Minibinder replacements against a bacterial DUF952 domain-containing protein

The binder covered a patch of short helices, loops and strands on a bacterial DUF952 domain-containing protein. Much of this surface consisted of alanine, glycine, proline, valine and aromatic residues, with charged side chains alongside. Nothing was measured in a lab: the structures and outcomes were all computed predictions.

Target sequence: MLIYKILRADEWAALQSSGETAGAPIDVSDGFVHFSTAEQVRETAAKHFAGADGLLLLAFDANALGEALKWEVSRGGALFPHLYAPLRLADVLWHKVLPFENGAHEFPDDL

Starting binder, 68 residues: SNPALDYFSLDELFELYRRRGRKLAAVKREAAAKGDPNLKNKSDRAKAEMFGYIPRHIMQAIAKKLAQ

In the starting model, binder A4 and Y7 in helix 1 and the adjacent F8 gathered around target P25. In helix 2, binder L16 met target S29, and R20 hydrogen-bonded to the backbone of target V28 and S29. Helix 3 ran from target E67, A68 and K70 across Y84, P86 and G31. Every replacement below was in the binder. Each mutant was made from and compared with the parent sequence, meaning the best design up to that point, and its replacements were kept only where stated.

1. Once Y7V and I54T were in the sequence, predicted affinity was much lower. Y7 in helix 1 had rested on target P25, and I54 in helix 3 on target G31. The mutant could not be placed reliably on the target. Valine removed a ring suited to stacking on proline, and threonine was smaller and more polar than isoleucine, so either may have cost nonpolar contact.

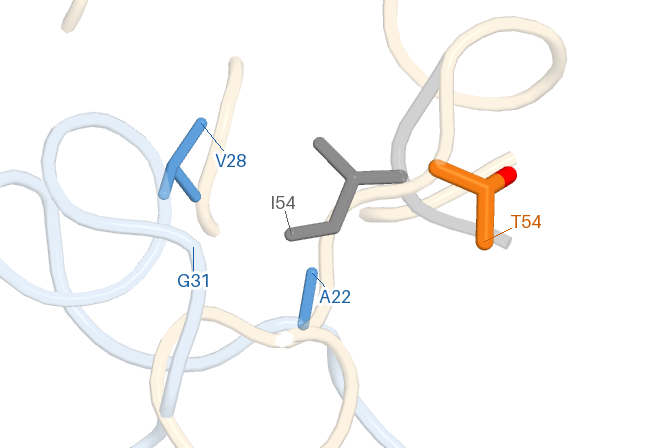
I54T overlaid on the parent's pose near target A22, V28 and G31, with the old side chain gray, the new one orange and target residues blue. These views use one predicted model apiece and draw its polar contacts as dashes; only those that persist from model to model count as bonds in the text.

2. A4Y with P37A was predicted to be highly detrimental to binding relative to the parent sequence. A4 in helix 1 had fitted against target A24 and P25, while the loop residue P37 had no lasting contact. No dependable binding mode emerged. Tyrosine may have been hard to accommodate in this parent, or losing proline may have loosened the loop.

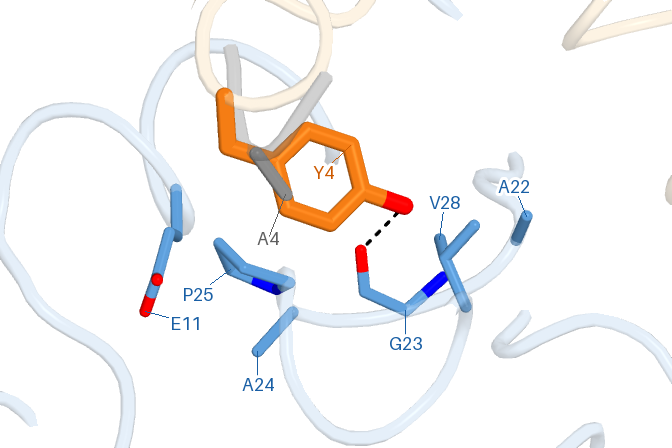
A4Y beside target E11, G23, A24 and P25.

3. When introduced into this binder, L16M, M50W and Y53F severely impaired modelled binding. L16 had touched target S29, M50 had lain across target G31, Y84, A85 and P86, and Y53 had hydrogen-bonded to target E20. The new arrangement was uncertain. Phenylalanine lacked the hydroxyl for that bond, and tryptophan may have been too bulky for methionine's place.

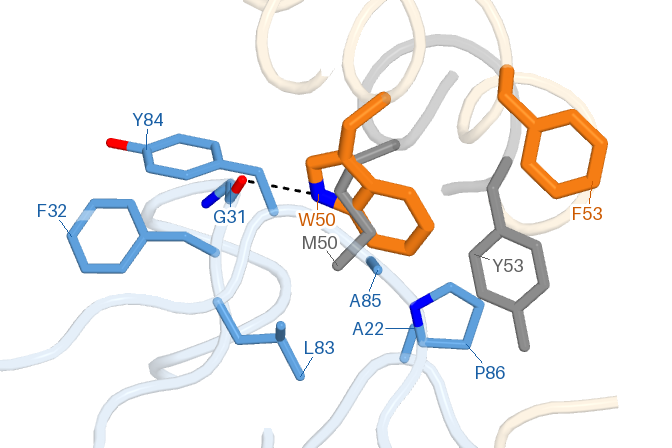
M50W and Y53F near target A22, G31, Y84 and P86.

4. For F8Y with L16S, computed binding was far weaker. F8, in the loop after helix 1, had covered target P25 and V28, and L16 had leaned on target S29. Both replacements put hydroxyls where nonpolar side chains had been, plausibly making burial less favorable, although the complex was too poorly defined to show this.

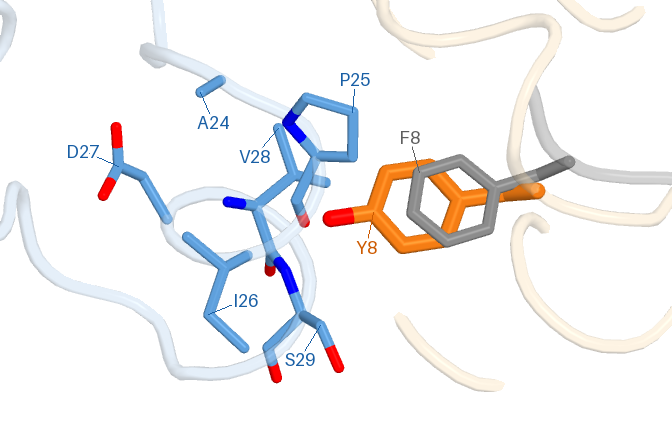
F8Y superimposed on the parent's pose, with target P25, V28 and S29.

5. Carrying Y7E and M50Y, the binder was expected to attach much less firmly. E7 gave up the packing on target P25 and brought a negative charge close to target D10, a likely repulsion. Y50 reached the same target residues as methionine, but elsewhere in helix 3, K47 lost its packing on target K70 and Y53 came away from target A22.

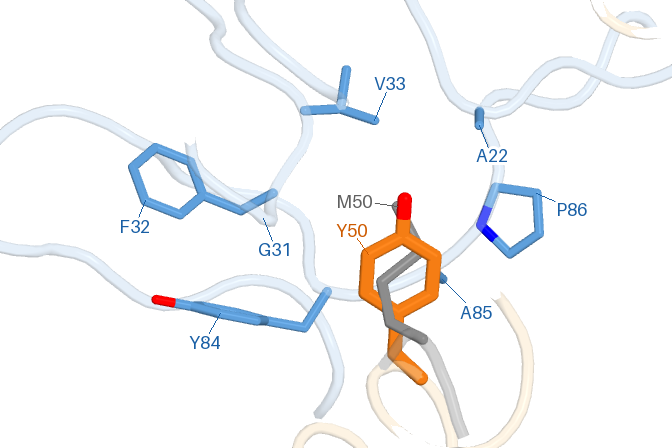
M50Y among target G31, Y84, A85 and P86.

6. When the binder carried S1V and K42N, its predicted affinity fell. The N-terminal residue made no persistent contact in either form, and position 42 in helix 3 stayed against target E67. The contacts thus left the decline unexplained, though removing a positive charge beside a glutamate may have mattered.

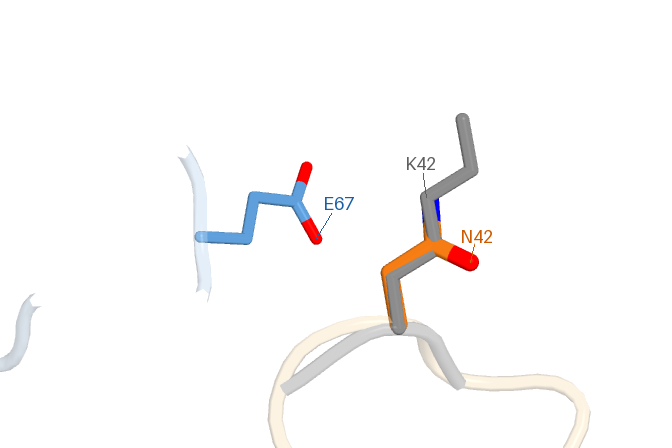
K42N next to target E67.

7. With A46S and M50L in the sequence, computed affinity was sharply lower. In helix 3, A46 had sat against target A68 and M50 had spanned the surface from target G31 to P86. The mutant found no convincing placement. Serine added polarity to a contact between alanines, and branched leucine may have followed the surface less well than flexible methionine.

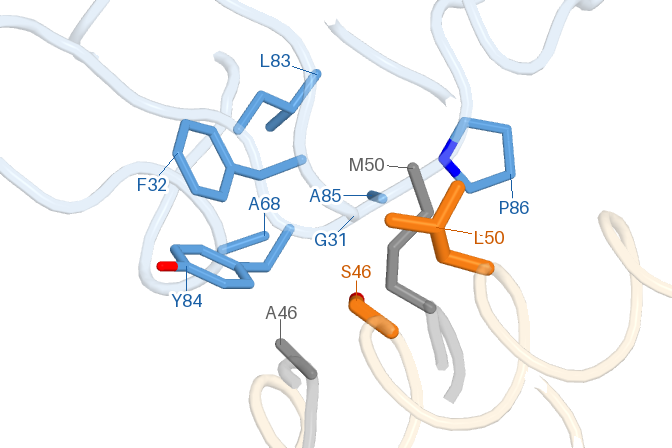
M50L and A46S with target G31, A68, Y84 and P86.

8. Relative to the parent sequence, A4L with L16R was predicted to be very harmful to binding. The old side chains had met target A24 and P25 (A4) and S29 (L16), while the new ones could not be located with confidence. Crowding beside the proline was one possible cause, and a charge in place of helix 2's leucine was another.

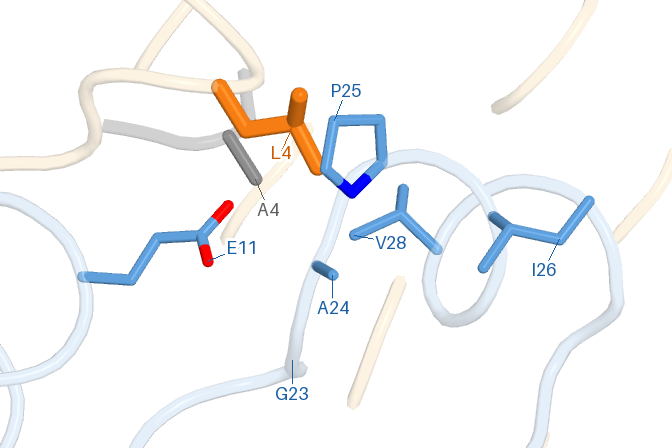
A4L laid onto the parent's pose near target A24, P25 and V28.

9. Introduced together, R20I, M50F and F51W improved predicted binding. In helix 3, W51 kept the packing on target G31 and Y84 and added a hydrogen bond to the G31 backbone, which its ring NH allowed and phenylalanine could not make. F50 extended methionine's contacts to target F32. These gains apparently outweighed the losses: I20 only grazed target V28 and G31, without arginine's backbone bonds, and binder F8 left target V28. This mutant became the parent sequence.

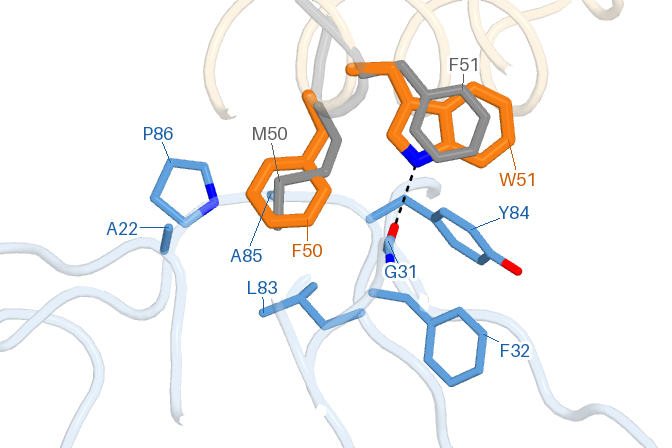
M50F and F51W beside target G31, F32 and Y84.

10. For K23R with Y53R, modelled binding was much weaker. Binder K23 in helix 2 had merely brushed target D30, whereas Y53 in helix 3 had hydrogen-bonded to target E20 and lain against target A22 and P86. No reliable complex was obtained. Loss of the tyrosine seemed the likelier cause, since it had supplied both a packing ring and a bonding hydroxyl.

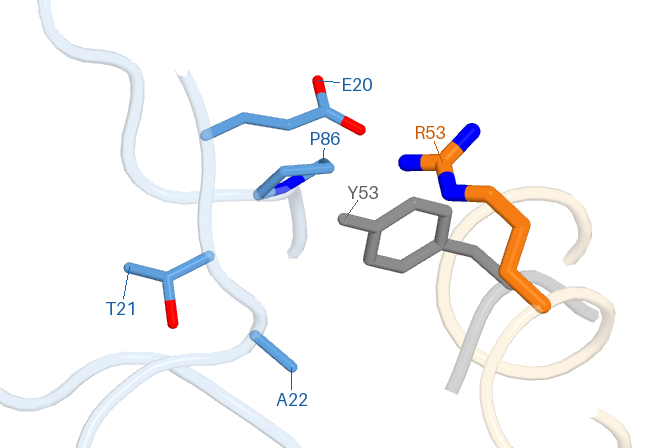
Y53R near target E20, A22 and P86.

11. Carrying I20F and F50M, the binder was predicted to attach more firmly. Where isoleucine had hardly reached the surface from helix 2, F20 lay against target V28, D30 and G31, and binder F8 regained target V28. The restored M50 held target G31, F32, Y84 and A85, though not P86. The broader ring at position 20 plausibly drove the gain, but the two replacements were not tested apart. Both passed into the parent sequence, alongside W51.

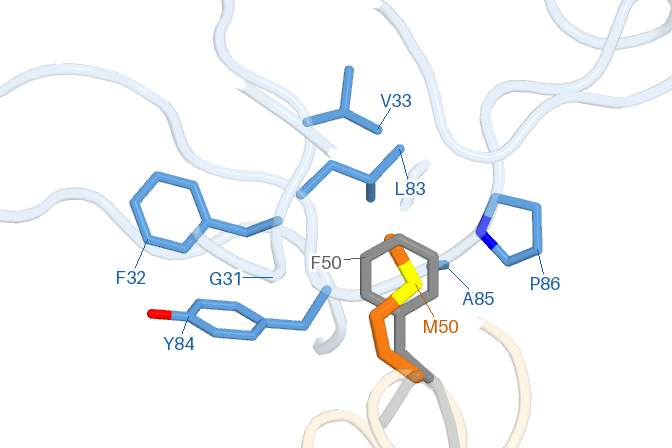
F50M among target G31, F32, Y84, A85 and P86.

12. When the binder carried A46E and K47F, its computed affinity fell steeply. These helix 3 neighbors had rested on target A68 (A46) and on target K70 and Y84 (K47). The mutant's position on the target was unresolved. A larger, charged residue may not have fitted alanine's space, and a rigid ring may have substituted poorly for lysine's flexible chain.

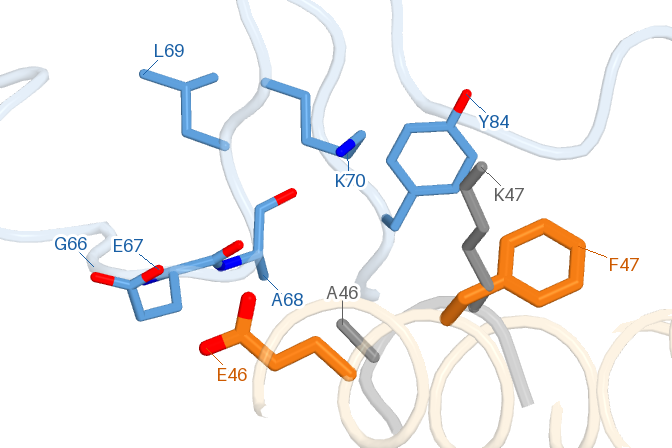
K47F and A46E overlaid on the parent's pose, with target A68, K70 and Y84.

13. Once L16M, R19K and K47E were in the sequence, predicted affinity was essentially unchanged. E47 still lay on target K70 and Y84 and formed a salt bridge with K70, but it also approached the negative target E72. In helix 2, M16 made only glancing contact, and K19 kept arginine's bond to the target S29 backbone while losing the one to its side chain. Binder F8 gained target S29 and S43 gained a backbone hydrogen bond to target K70, while F20 lost target V28. Gains and losses seemed to cancel, and the parent sequence was retained.

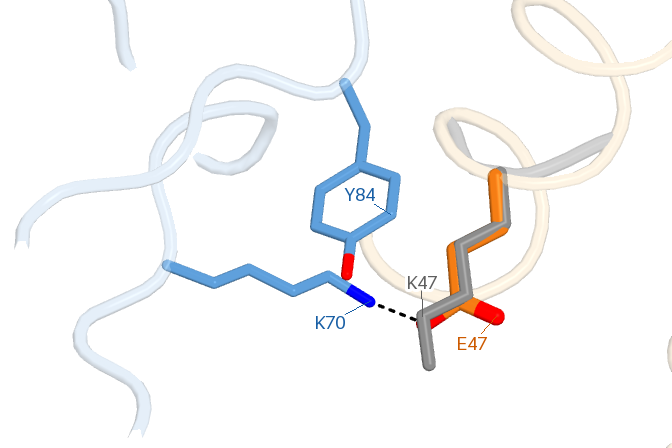
K47E beside target K70 and Y84.

14. S43A with M50Y was expected to be strongly detrimental to binding compared with the parent sequence. Without its hydroxyl, position 43 in helix 3 lost the hydrogen bond to target K70 and just skimmed target E67. Y50 bonded to the backbone of target A22, but binder W51 lost its packing on target G31 and R19 lost a bond to target S29. The tyrosine may have gained its bond at the expense of the surrounding fit.

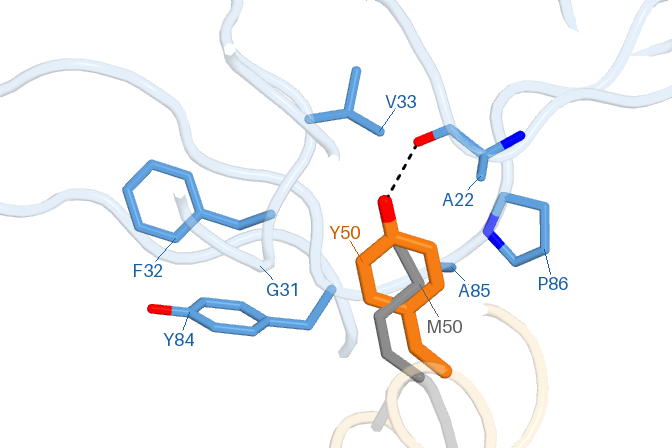
M50Y with target A22, G31, F32 and Y84.

15. When introduced into this binder, I54L and P55M improved computed binding. L54 kept the contact with target G31 and also reached target V28. Position 55 had no regular contact before or after, but it lay within helix 3, where proline interrupts backbone hydrogen bonding. Better packing, a more regular helix or both could have explained the gain. The two replacements joined the parent sequence.

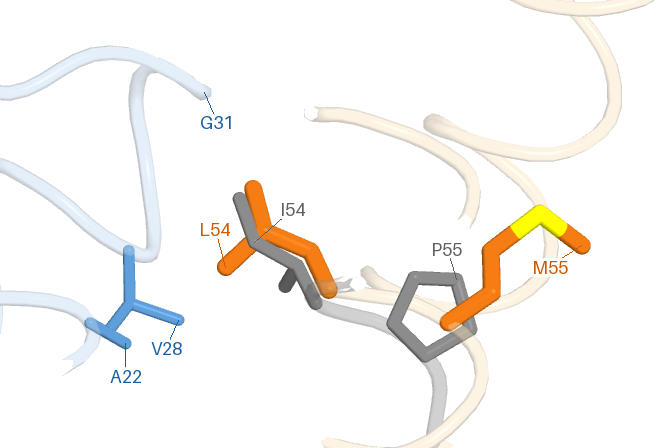
I54L and P55M shown with target A22, V28 and G31.

16. For A4Y with M50Y, predicted binding was lower. In helix 1, Y4 hydrogen-bonded to the backbone of target D10 and E11 and touched target E11, G23 and P25, leaving A24. Y50 exchanged target F32 for P86, and binder K47 gained a salt bridge with target E72. However, Y53 lost target A22 and L54 lost target V28, suggesting that the added polar bonds did not repay disturbed packing along helix 3.

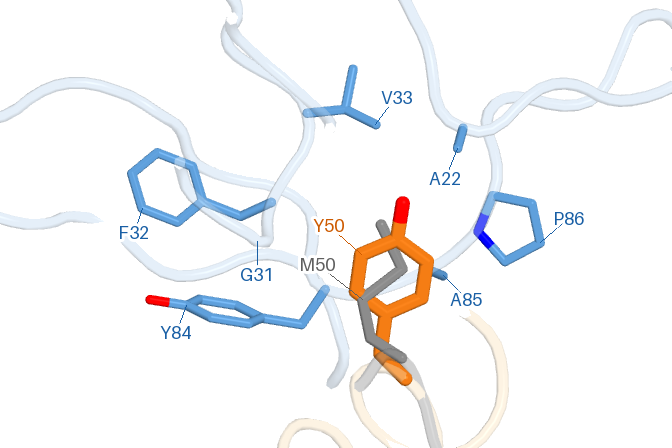
M50Y near target G31, F32, Y84 and P86.

17. Carrying A4M and L54N, the binder was expected to hold the target far less firmly. A4 had nestled against target A24 and P25, and L54 against target V28 and G31. No trustworthy orientation was found for the mutant. Asparagine probably suited that nonpolar spot poorly, as threonine may have in mutant 1, and methionine again enlarged position 4.

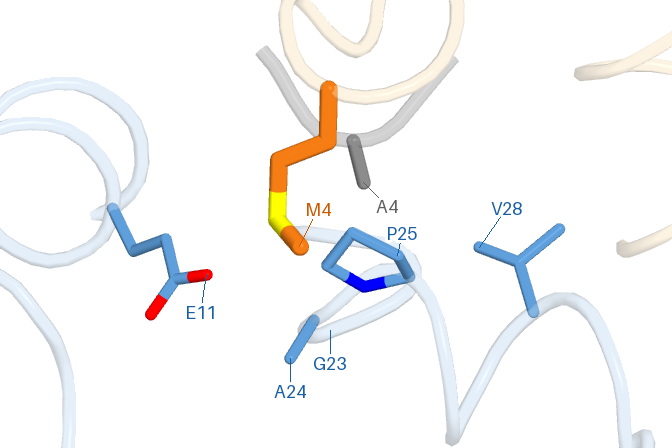
A4M superimposed on the parent's pose beside target G23, A24 and P25.

18. When the binder carried L16P and K47R, its modelled affinity dropped greatly. P16 lost leucine's contact with target S29 and may have distorted helix 2. R47 remained near the like charge of target K70, but without lysine's packing on K70 and Y84. Although binder L5 gained target V28, L54 lost it, and W51 lost its bond to the target G31 backbone.

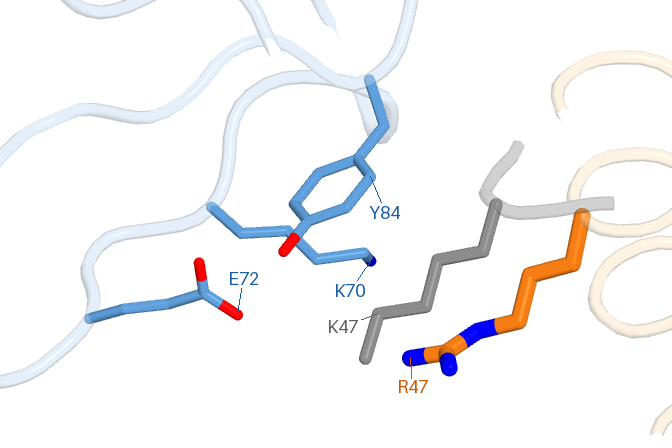
K47R near target K70, E72 and Y84.

The best design overall was mutant 15, which was predicted to bind far better than the starting binder. It differed from the start by R20F, F51W, I54L and P55M, position 50 having returned to methionine.

Final binder: SNPALDYFSLDELFELYRRFGRKLAAVKREAAAKGDPNLKNKSDRAKAEMWGYLMRHIMQAIAKKLAQ

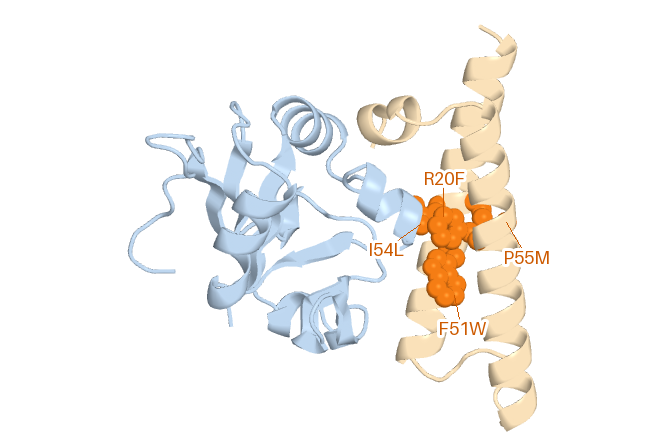
The whole final complex, with the target pale blue, the binder pale orange and side chains that differ from the start as orange spheres.

The predictions favored nonpolar cover around target V28, G31 and Y84: phenylalanine at binder position 20, flexible methionine at 50, leucine at 54, and tryptophan at 51 to both pack and bond to the G31 backbone. Methionine in place of proline at 55 accompanied this arrangement. Around that center, they favored retaining a small A4 and aromatic Y7 and F8 at target P25, a nonpolar residue at 16, a small A46 at target A68, and the hydroxyls of S43 and Y53 for target K70 and E20. Position 47 appeared to accept lysine or glutamate lying along target Y84.

They disfavored mutants with larger residues at 4, polar residues at 46 or 54, tyrosine, tryptophan or leucine at 50, an acid near target D10, or proline at 16. Because every mutant combined replacements, these preferences remained inferences. Overall, extra hydrogen bonds and salt bridges were not enough by themselves, and the predictions favored keeping the central packing intact.